Interviewer: The target is a DUF2141 domain-containing protein from Alloprevotella: MKKFLFVLICSAWFGLNQMKAQSLTVHIQGIEQDKGKVFVALFNSQETWLKQSFKSLEQDVTGATCTVTFSDLPKGEYAIAIFHDENGNGTMDFGKMGIPIEKFGFSNDAKCVMGPPAFEDAKIVFEKDAESTINLQKVEL

The starting nanobody, numbered sequentially along its chain, is: QLQLVESGGGLVQAGGSMRLSCAASRNVYAFTMGWHRQAPGKQRELVAKIRFDFTNYADSVKGRFTISRDNTKNTVYLQMNSLKVEDTAVYYCAAFLLGGGRPYWGQGTQVTVSS

Here is the predicted structure of the unmutated complex.
């Protein structure tokens, strides 16, 4: 496009984007059981990390992958925690070992070493429409 | 070590309400917290669990029981409404660390529902 037309288009494009809701799309991979629900919690500060979500979504599992979208997000820092509840109804068999077998994941595929990761390890800086891919993992016994 | 102490159990008439408390010896936000129960001669069963803001319930208690958490007090609650005789059991608090670790159990509190 010509320089003058490019400036006008960029100005209009920025204006439209600033009026538009900004979204974070989360691609969840590593779902081993085609049943139950995936729960996705979005946190917006270190102070609330793993204490109180800013937004949360749930989705029925229909395959090995799942996609959820958080709409209307302000610019800022976020972190995500995910778990897959394979039973979905609380009838999980704890009788033998009392250990849940559910898979979980965190933004940036942040690793669990003797507990959940720090907010800084899972942090996403969000300024405009973005996507994040998170691979679910199991507790190693 | 994490210690869990249940309280609030006792005798209640059918149709009544009761709230159980599970006091933890430290912050348990990173744990999946649960209530289990064991009636005489039966296997221990999950009643309710809470992970972050998400709750799950056994079908037998859905709509009657509510699990909740107060992180400032390191305490998990089970509000039990519309109690039935079949809810009679020892109720145990359990904690499972998110991302690994061994389970922790309280010593239990007796709930008896009389007709």
């Amino acid at each position: 496009m010509k320089k003058f037309l490019f400036v006008l288009i960029c100005s209009a494009w920025f204006g439209l984007n600033q009026m538009k809701a900004q979204s974070l799309t989360v691609h969840i991979q590593g779902i081993e059981q085609d049943k139950g629900k995936v729960f996705v919690a979005l946190f917006n500060s270190q102070e609330t990390w793993l204490k109180q979500s800013f937004k949360s979504l749930e989705q029925d599992v229909t395959g090995a992958t799942c996609t959820v979208t958080f709409s209307d997000l302000p610019k800022g820092e976020y972190a995500i925690a995910i778990f897959h509840d394979e039973n979905g109804n609380g009838t999980m068999d704890f009788g033998k070992m009392g250990i849940p077998i559910e898979k979980f994941g965190f933004s940036n595929d942040a690793k669990c070493v003797m507990g959940p990761p720090a907010f800084e390890d899972a942090k996403i800086v969000f300024e405009k429409d973005a996507e994040s891919t998170i691979n679910l993992q199991k507790v190693e016994l | 070590q994490l210690q869990l102490v249940e309280s609030g159990g006792g005798l209640v008439q059918a149709g009544g309400s009761m709230r159980l408390s599970c006091a933890a010896s430290r912050n348990v936000y990173a744990f999946t917290m649960g209530w289990h129960r064991q009636a005489p001669g039966k296997q221990r069963e999950l009643v309710a669990k809470i992970r972050f803001d998400f709750t799950n319930y056994a079908d037998s208690v859905k709509g009657r029981f509510t699990i909740s958490r107060d992180n400032t007090k390191n305490t998990v609650y089970l509000q039990m409404n519309s109690l039935k005789v079949e809810d009679t059991a020892v109720y145990y608090c359990a904690a499972f660390l998110l991302g690994g670790g061994r389970p922790y159990w309280g010593q239990g509190t007796q709930v008896t529902v009389s007709s």

Designer: Every structure and effect on binding described here comes from computation rather than experiment.

Interviewer: What happens when the binder's CDR3 takes the edit leucine 98 to tryptophan?

Designer: Predicted binding is essentially unchanged, so leucine stays. Leu98 rests against the target's Phe104 and Phe106, whereas tryptophan keeps Phe106 and exchanges Phe104 for Leu50, Ala81 and Pro116. Binder Asn56 also moves its hydrogen bond from target Asp85 to the Gly88 backbone. The gains and losses may cancel.

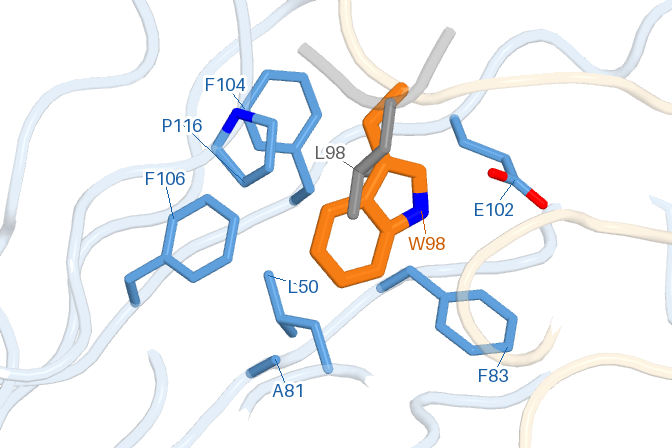
Leucine 98 to tryptophan, with the old side chain gray, the new one orange, and target residues including Phe104 and Phe106 blue. The close-ups each come from a single predicted structure, whose polar contacts are dashed; some don't hold up in repeat predictions, and the text doesn't count them.

Interviewer: And lysine 49 to aspartate, in CDR2?

Designer: That candidate is a poorer predicted binder and is set aside. Lys49 forms salt bridges with the target's Asp85 and Glu102. Aspartate yields no reliable model of the complex, but it would plausibly turn attraction to those two acids into repulsion.

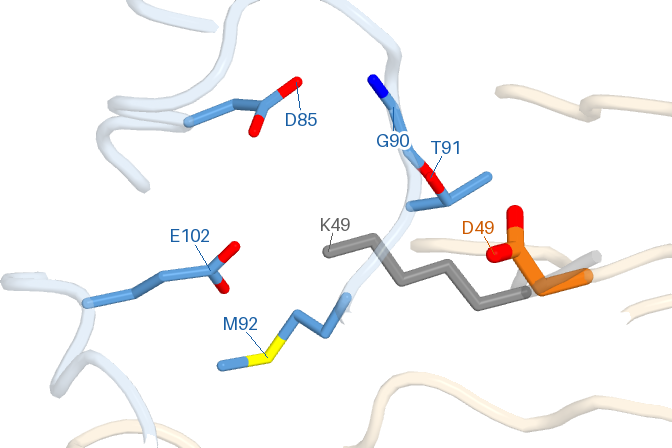
Lysine 49 to aspartate, with target Asp85 and Glu102.

Interviewer: What about tyrosine 29 to isoleucine, in CDR1?

Designer: Predicted affinity is about the same, and tyrosine stays. Both side chains meet the target's Leu50 and Lys51. The binder shifts, bringing its Phe96 against target Met92, while its Lys49 and Asn56 lose their bonds to target Glu102 and Asp85, respectively. The rearrangement brings no net advantage.

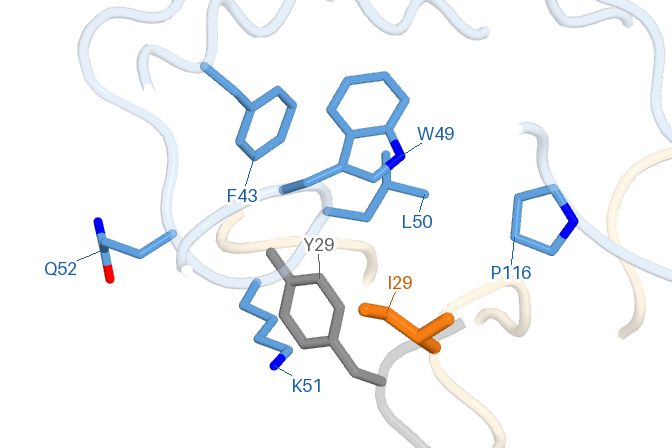
Tyrosine 29 to isoleucine, with target Leu50 and Lys51.

Interviewer: Back in CDR2, how does phenylalanine 54 to aspartate fare?

Designer: It is predicted to impair binding. Phe54 lies against the target's Phe39, Ser56 and Phe83, a largely aromatic patch on its strands. The candidate cannot be placed with confidence, though a carboxylate would probably pay to shed water there and get little back.

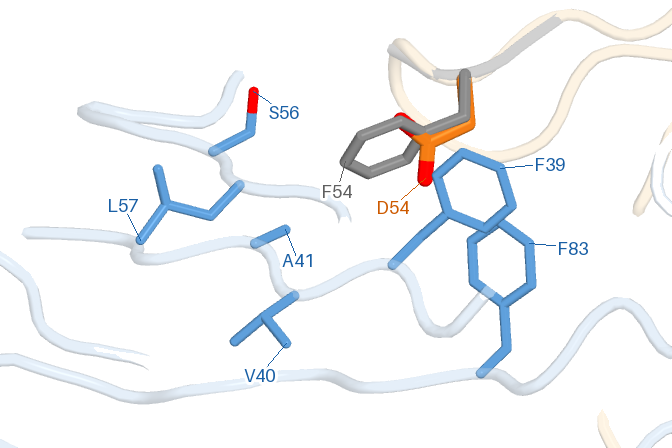
Phenylalanine 54 to aspartate, overlaid on the parent's pose, with target Phe39, Ser56 and Phe83.

Interviewer: And phenylalanine 54 to proline?

Designer: Predicted affinity is lower, so Phe54 remains. Again there is no dependable pose. Proline is uncharged, which suggests that the shared problem is losing the aromatic ring against target Phe39 and Phe83. Its constrained backbone may also distort the loop.

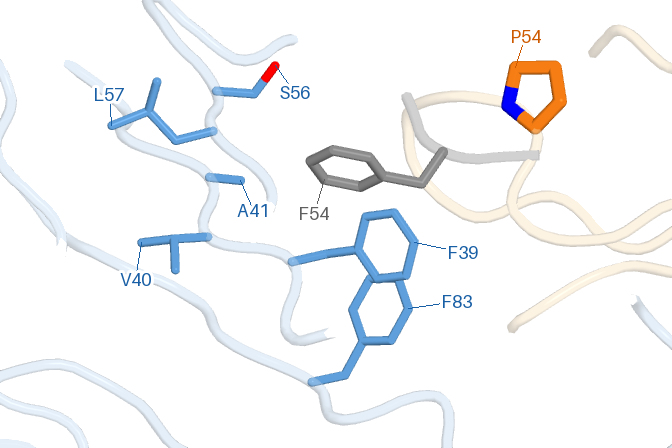
Phenylalanine 54 to proline, overlaid on the parent's pose, with target Phe39 and Phe83.

Interviewer: What does glycine 100 to serine do in CDR3?

Designer: Predicted binding is improved, and this candidate becomes the parent sequence. Both residues only graze the target's Val139, and binder Asn56 loses its hydrogen bond to target Asp85, so the contacts do not explain the gain. Serine might make the loop less flexible.

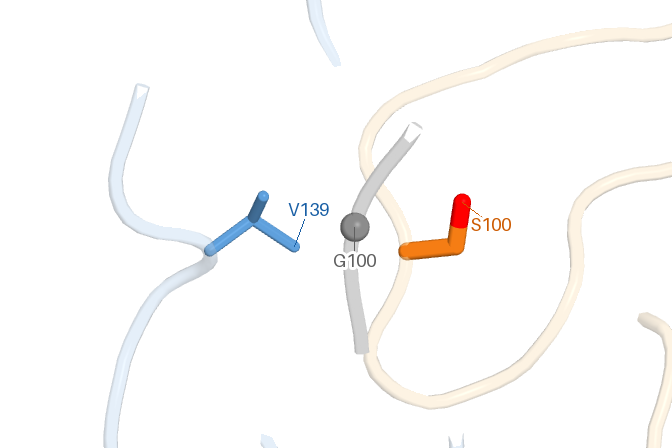
Glycine 100 to serine, with target Val139.

Interviewer: With Ser100 in the binder, what comes of leucine 98 to tryptophan?

Designer: This time it gives a poorer predicted binder, and leucine is kept. Tryptophan retains the target's Phe104 and Phe106 and adds Ala81, while new contacts appear elsewhere, including binder Leu46 with target Met92. Those additions do not account for the decline. An edit that is neutral in one sequence can be costly in a close relative.

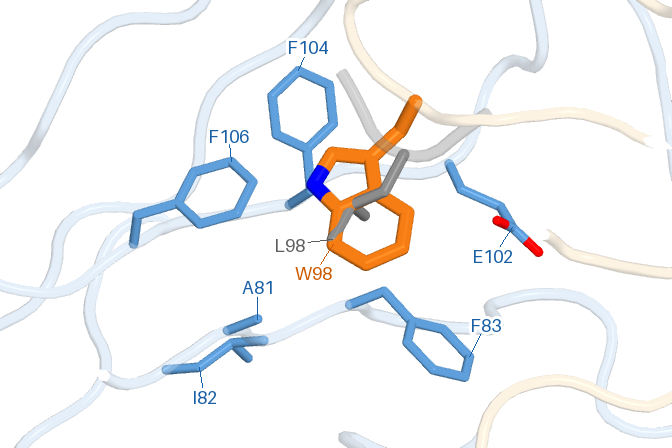
Leucine 98 to tryptophan, with target Ala81, Phe104 and Phe106.

Interviewer: How about phenylalanine 52 to valine, in CDR2?

Designer: Predicted binding is reduced, so the edit is dropped. The Phe52 ring spans the target's Ala41, Phe43, Ala81 and Phe83, where the small alanines plausibly leave room for it among the aromatics. The valine candidate's placement is uncertain, but its side chain is probably too short to fill that space.

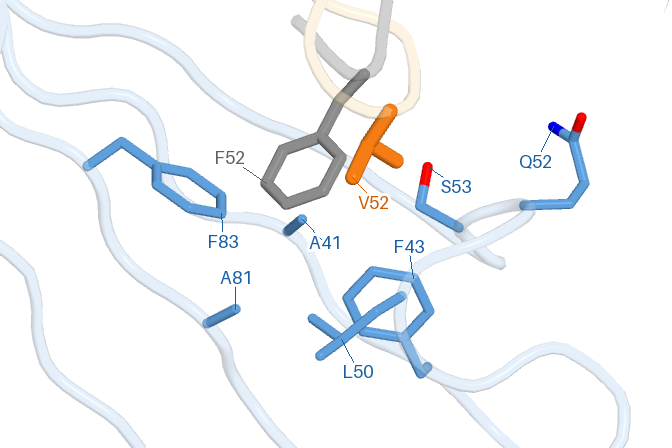
Phenylalanine 52 to valine, with target Ala41, Phe43, Ala81 and Phe83.

Interviewer: And phenylalanine 96 to valine, in CDR3?

Designer: This is a better predicted binder, so Val96 joins Ser100 in the parent sequence. Phe96 touches the target's Pro100, while valine meets both Pro100 and Phe94. Binder Leu46 and Lys49 also settle against target Met92, although binder Asp53 and Phe54 lose their links to target Ser53 and Leu57, respectively. The smaller side chain may let this side of the interface fit more closely.

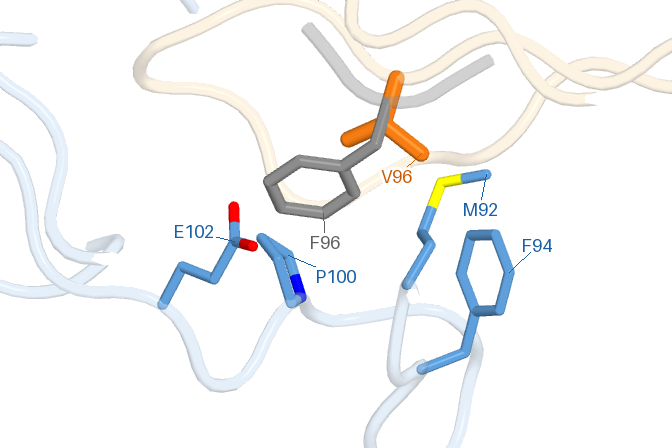
Phenylalanine 96 to valine, with target Met92, Phe94 and Pro100.

Interviewer: What follows from tyrosine 29 to histidine, in CDR1?

Designer: Predicted affinity is lower, and tyrosine stays. In this parent, Tyr29 touches the target's Phe43 and the stretch from Leu50 to Ser53, hydrogen bonding to Ser53. Histidine keeps only Leu50 and Lys51. The binder shifts, gaining hydrogen bonds through its Asp53 but losing contacts with target Met92 and Phe104. Tyrosine's reach seems useful here; the neutral isoleucine edit replaces a less engaged tyrosine in the starting sequence.

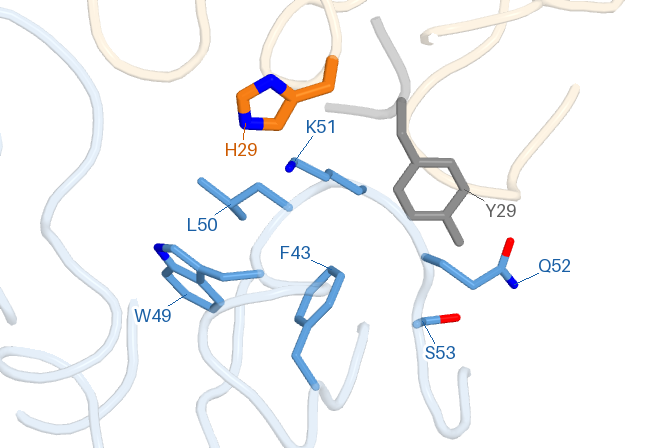
Tyrosine 29 to histidine, with target Phe43, Leu50, Lys51 and Ser53.

Interviewer: What about glycine 99 to tyrosine, in CDR3?

Designer: Predicted binding is greatly reduced. Gly99 only brushes the target's Phe104, Cys112, Gly115 and Val139. Tyrosine presses against Phe104, Phe106, Cys112 and Pro116, while neighbouring binder Leu98 trades target Phe106 for Phe83. The ring may be taking space that leucine uses better.

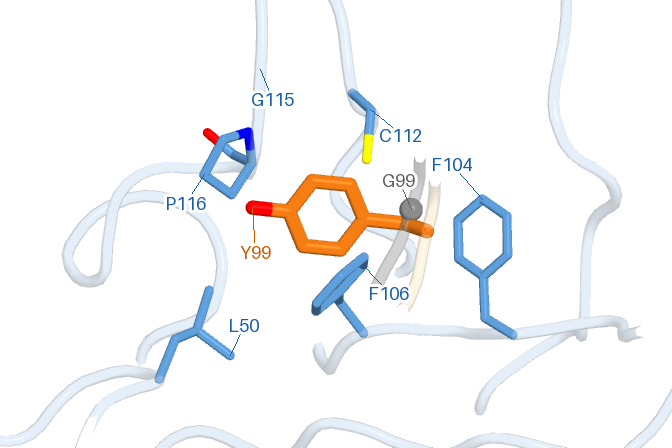
Glycine 99 to tyrosine, with target Phe104, Phe106, Cys112 and Pro116.

Interviewer: And glycine 99 to isoleucine?

Designer: It too is a far poorer predicted binder, so glycine remains. Isoleucine makes fuller contact with the target's Phe104 and Cys112, but binder Leu98 loses its hold on that phenylalanine. Both replacements disturb the leucine, suggesting that the loop needs glycine's small size or backbone freedom.

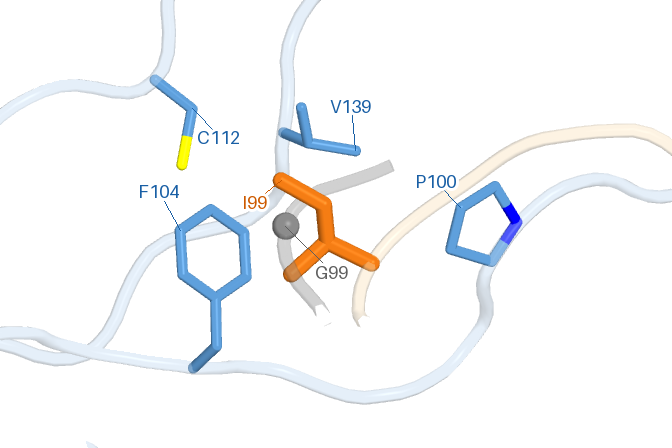
Glycine 99 to isoleucine, with target Phe104 and Cys112.

Interviewer: How does alanine 30 to aspartate fare in CDR1?

Designer: It is predicted to impair binding severely and is not kept. Ala30 sits against the target's Leu50, whereas aspartate meets Pro116 instead. Next door, binder Tyr29 loses contact with target Phe43 and Gln52, along with its hydrogen bond to the Ser53 backbone. A charge probably suits this nonpolar spot badly and unsettles the loop.

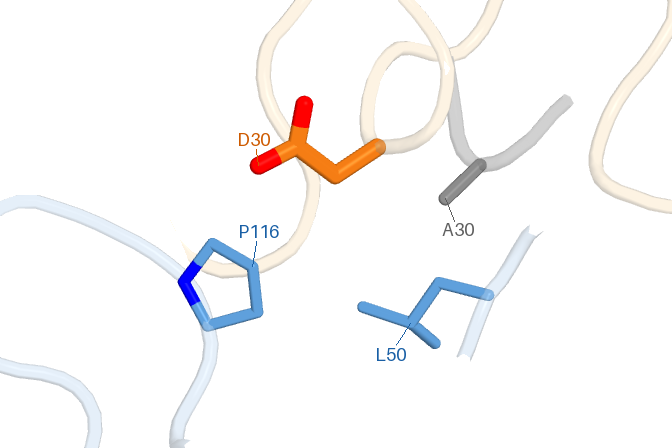
Alanine 30 to aspartate, with target Leu50 and Pro116.

Interviewer: What does arginine 51 to leucine do in CDR2?

Designer: Predicted affinity is much higher, and Leu51 enters the parent sequence. Arg51 lies against the target's Phe83 and forms a salt bridge with Glu102. Leucine keeps only the Phe83 contact, and the binder shifts, with its Leu46 and Lys49 leaving target Met92. These losses do not explain the gain. One possibility is that a compact hydrocarbon suits the aromatic surface without the cost of partly burying a charge.

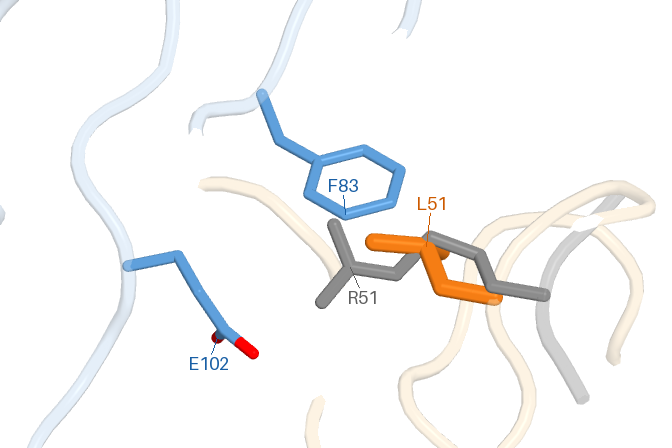
Arginine 51 to leucine, with target Phe83 and Glu102.

Interviewer: And threonine 32 to serine, in CDR1?

Designer: Predicted binding is reduced, so threonine stays. Either residue makes only marginal contact with the target's Glu102, and binder Asp53 gains a hydrogen bond to target Ser53. The contacts offer no clear cause, though threonine's extra methyl group may help shape the binder.

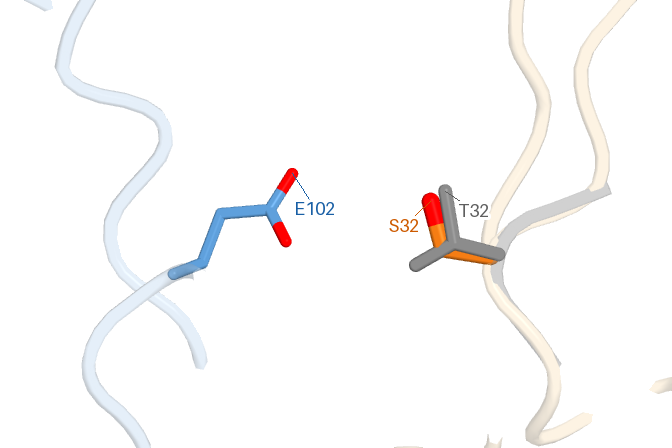
Threonine 32 to serine, with target Glu102.

Interviewer: What happens with alanine 30 to proline, in the same loop?

Designer: That candidate is a much poorer predicted binder. Proline preserves the contact with the target's Leu50, but binder Asn27, Tyr29 and Asn71 lose their links to target Lys51, Ser53 and Gln52, respectively. New contacts elsewhere, including with target Phe94, apparently do not compensate. Like aspartate, proline seems to disturb how CDR1 lies along this target loop.

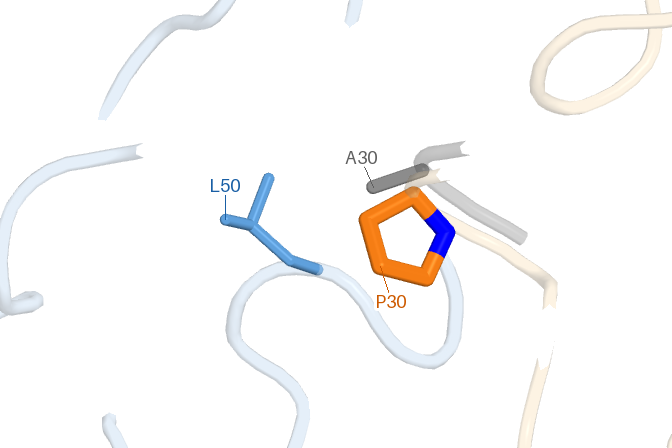
Alanine 30 to proline, with target Leu50.

Interviewer: Which candidate is best overall?

Designer: The one combining glycine 100 to serine, phenylalanine 96 to valine and arginine 51 to leucine. It is a far better predicted binder than the starting nanobody, and its interface is modelled with confidence.

Its sequence is: QLQLVESGGGLVQAGGSMRLSCAASRNVYAFTMGWHRQAPGKQRELVAKILFDFTNYADSVKGRFTISRDNTKNTVYLQMNSLKVEDTAVYYCAAVLLGSGRPYWGQGTQVTVSS

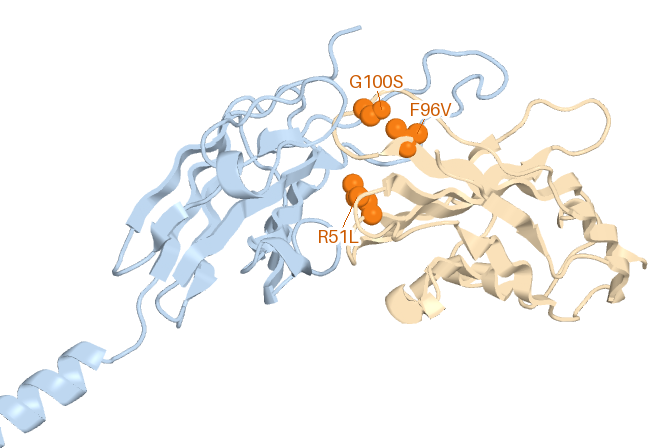
The whole final complex, with the target pale blue, the binder pale orange, and side chains that differ from the start as orange spheres.

Interviewer: What does this target want from a binder?

Designer: The predictions favor hydrophobic coverage of the target's aromatic strands. Binder Phe52 and Phe54 supply rings for the surface around target Phe39, Phe43 and Phe83, with leucine preferred to arginine at binder position 51. Binder Leu98 covers target Phe104 and Phe106. Positive charge is favored at binder Lys49, facing target Asp85 and Glu102. Along the target's loop from Leu50 to Ser53, the preferred binder residues are a long, hydrogen-bonding Tyr29 and a small Ala30. The binder's Val96, Ser100 and Thr32 are favored too, for less certain reasons.

The predictions argue against aspartate at binder positions 30, 49 and 54, proline at 30 and 54, a smaller side chain at 52, and added bulk at 98 and especially 99. Extra contacts alone are a poor guide, particularly when they displace a neighbour that already fits.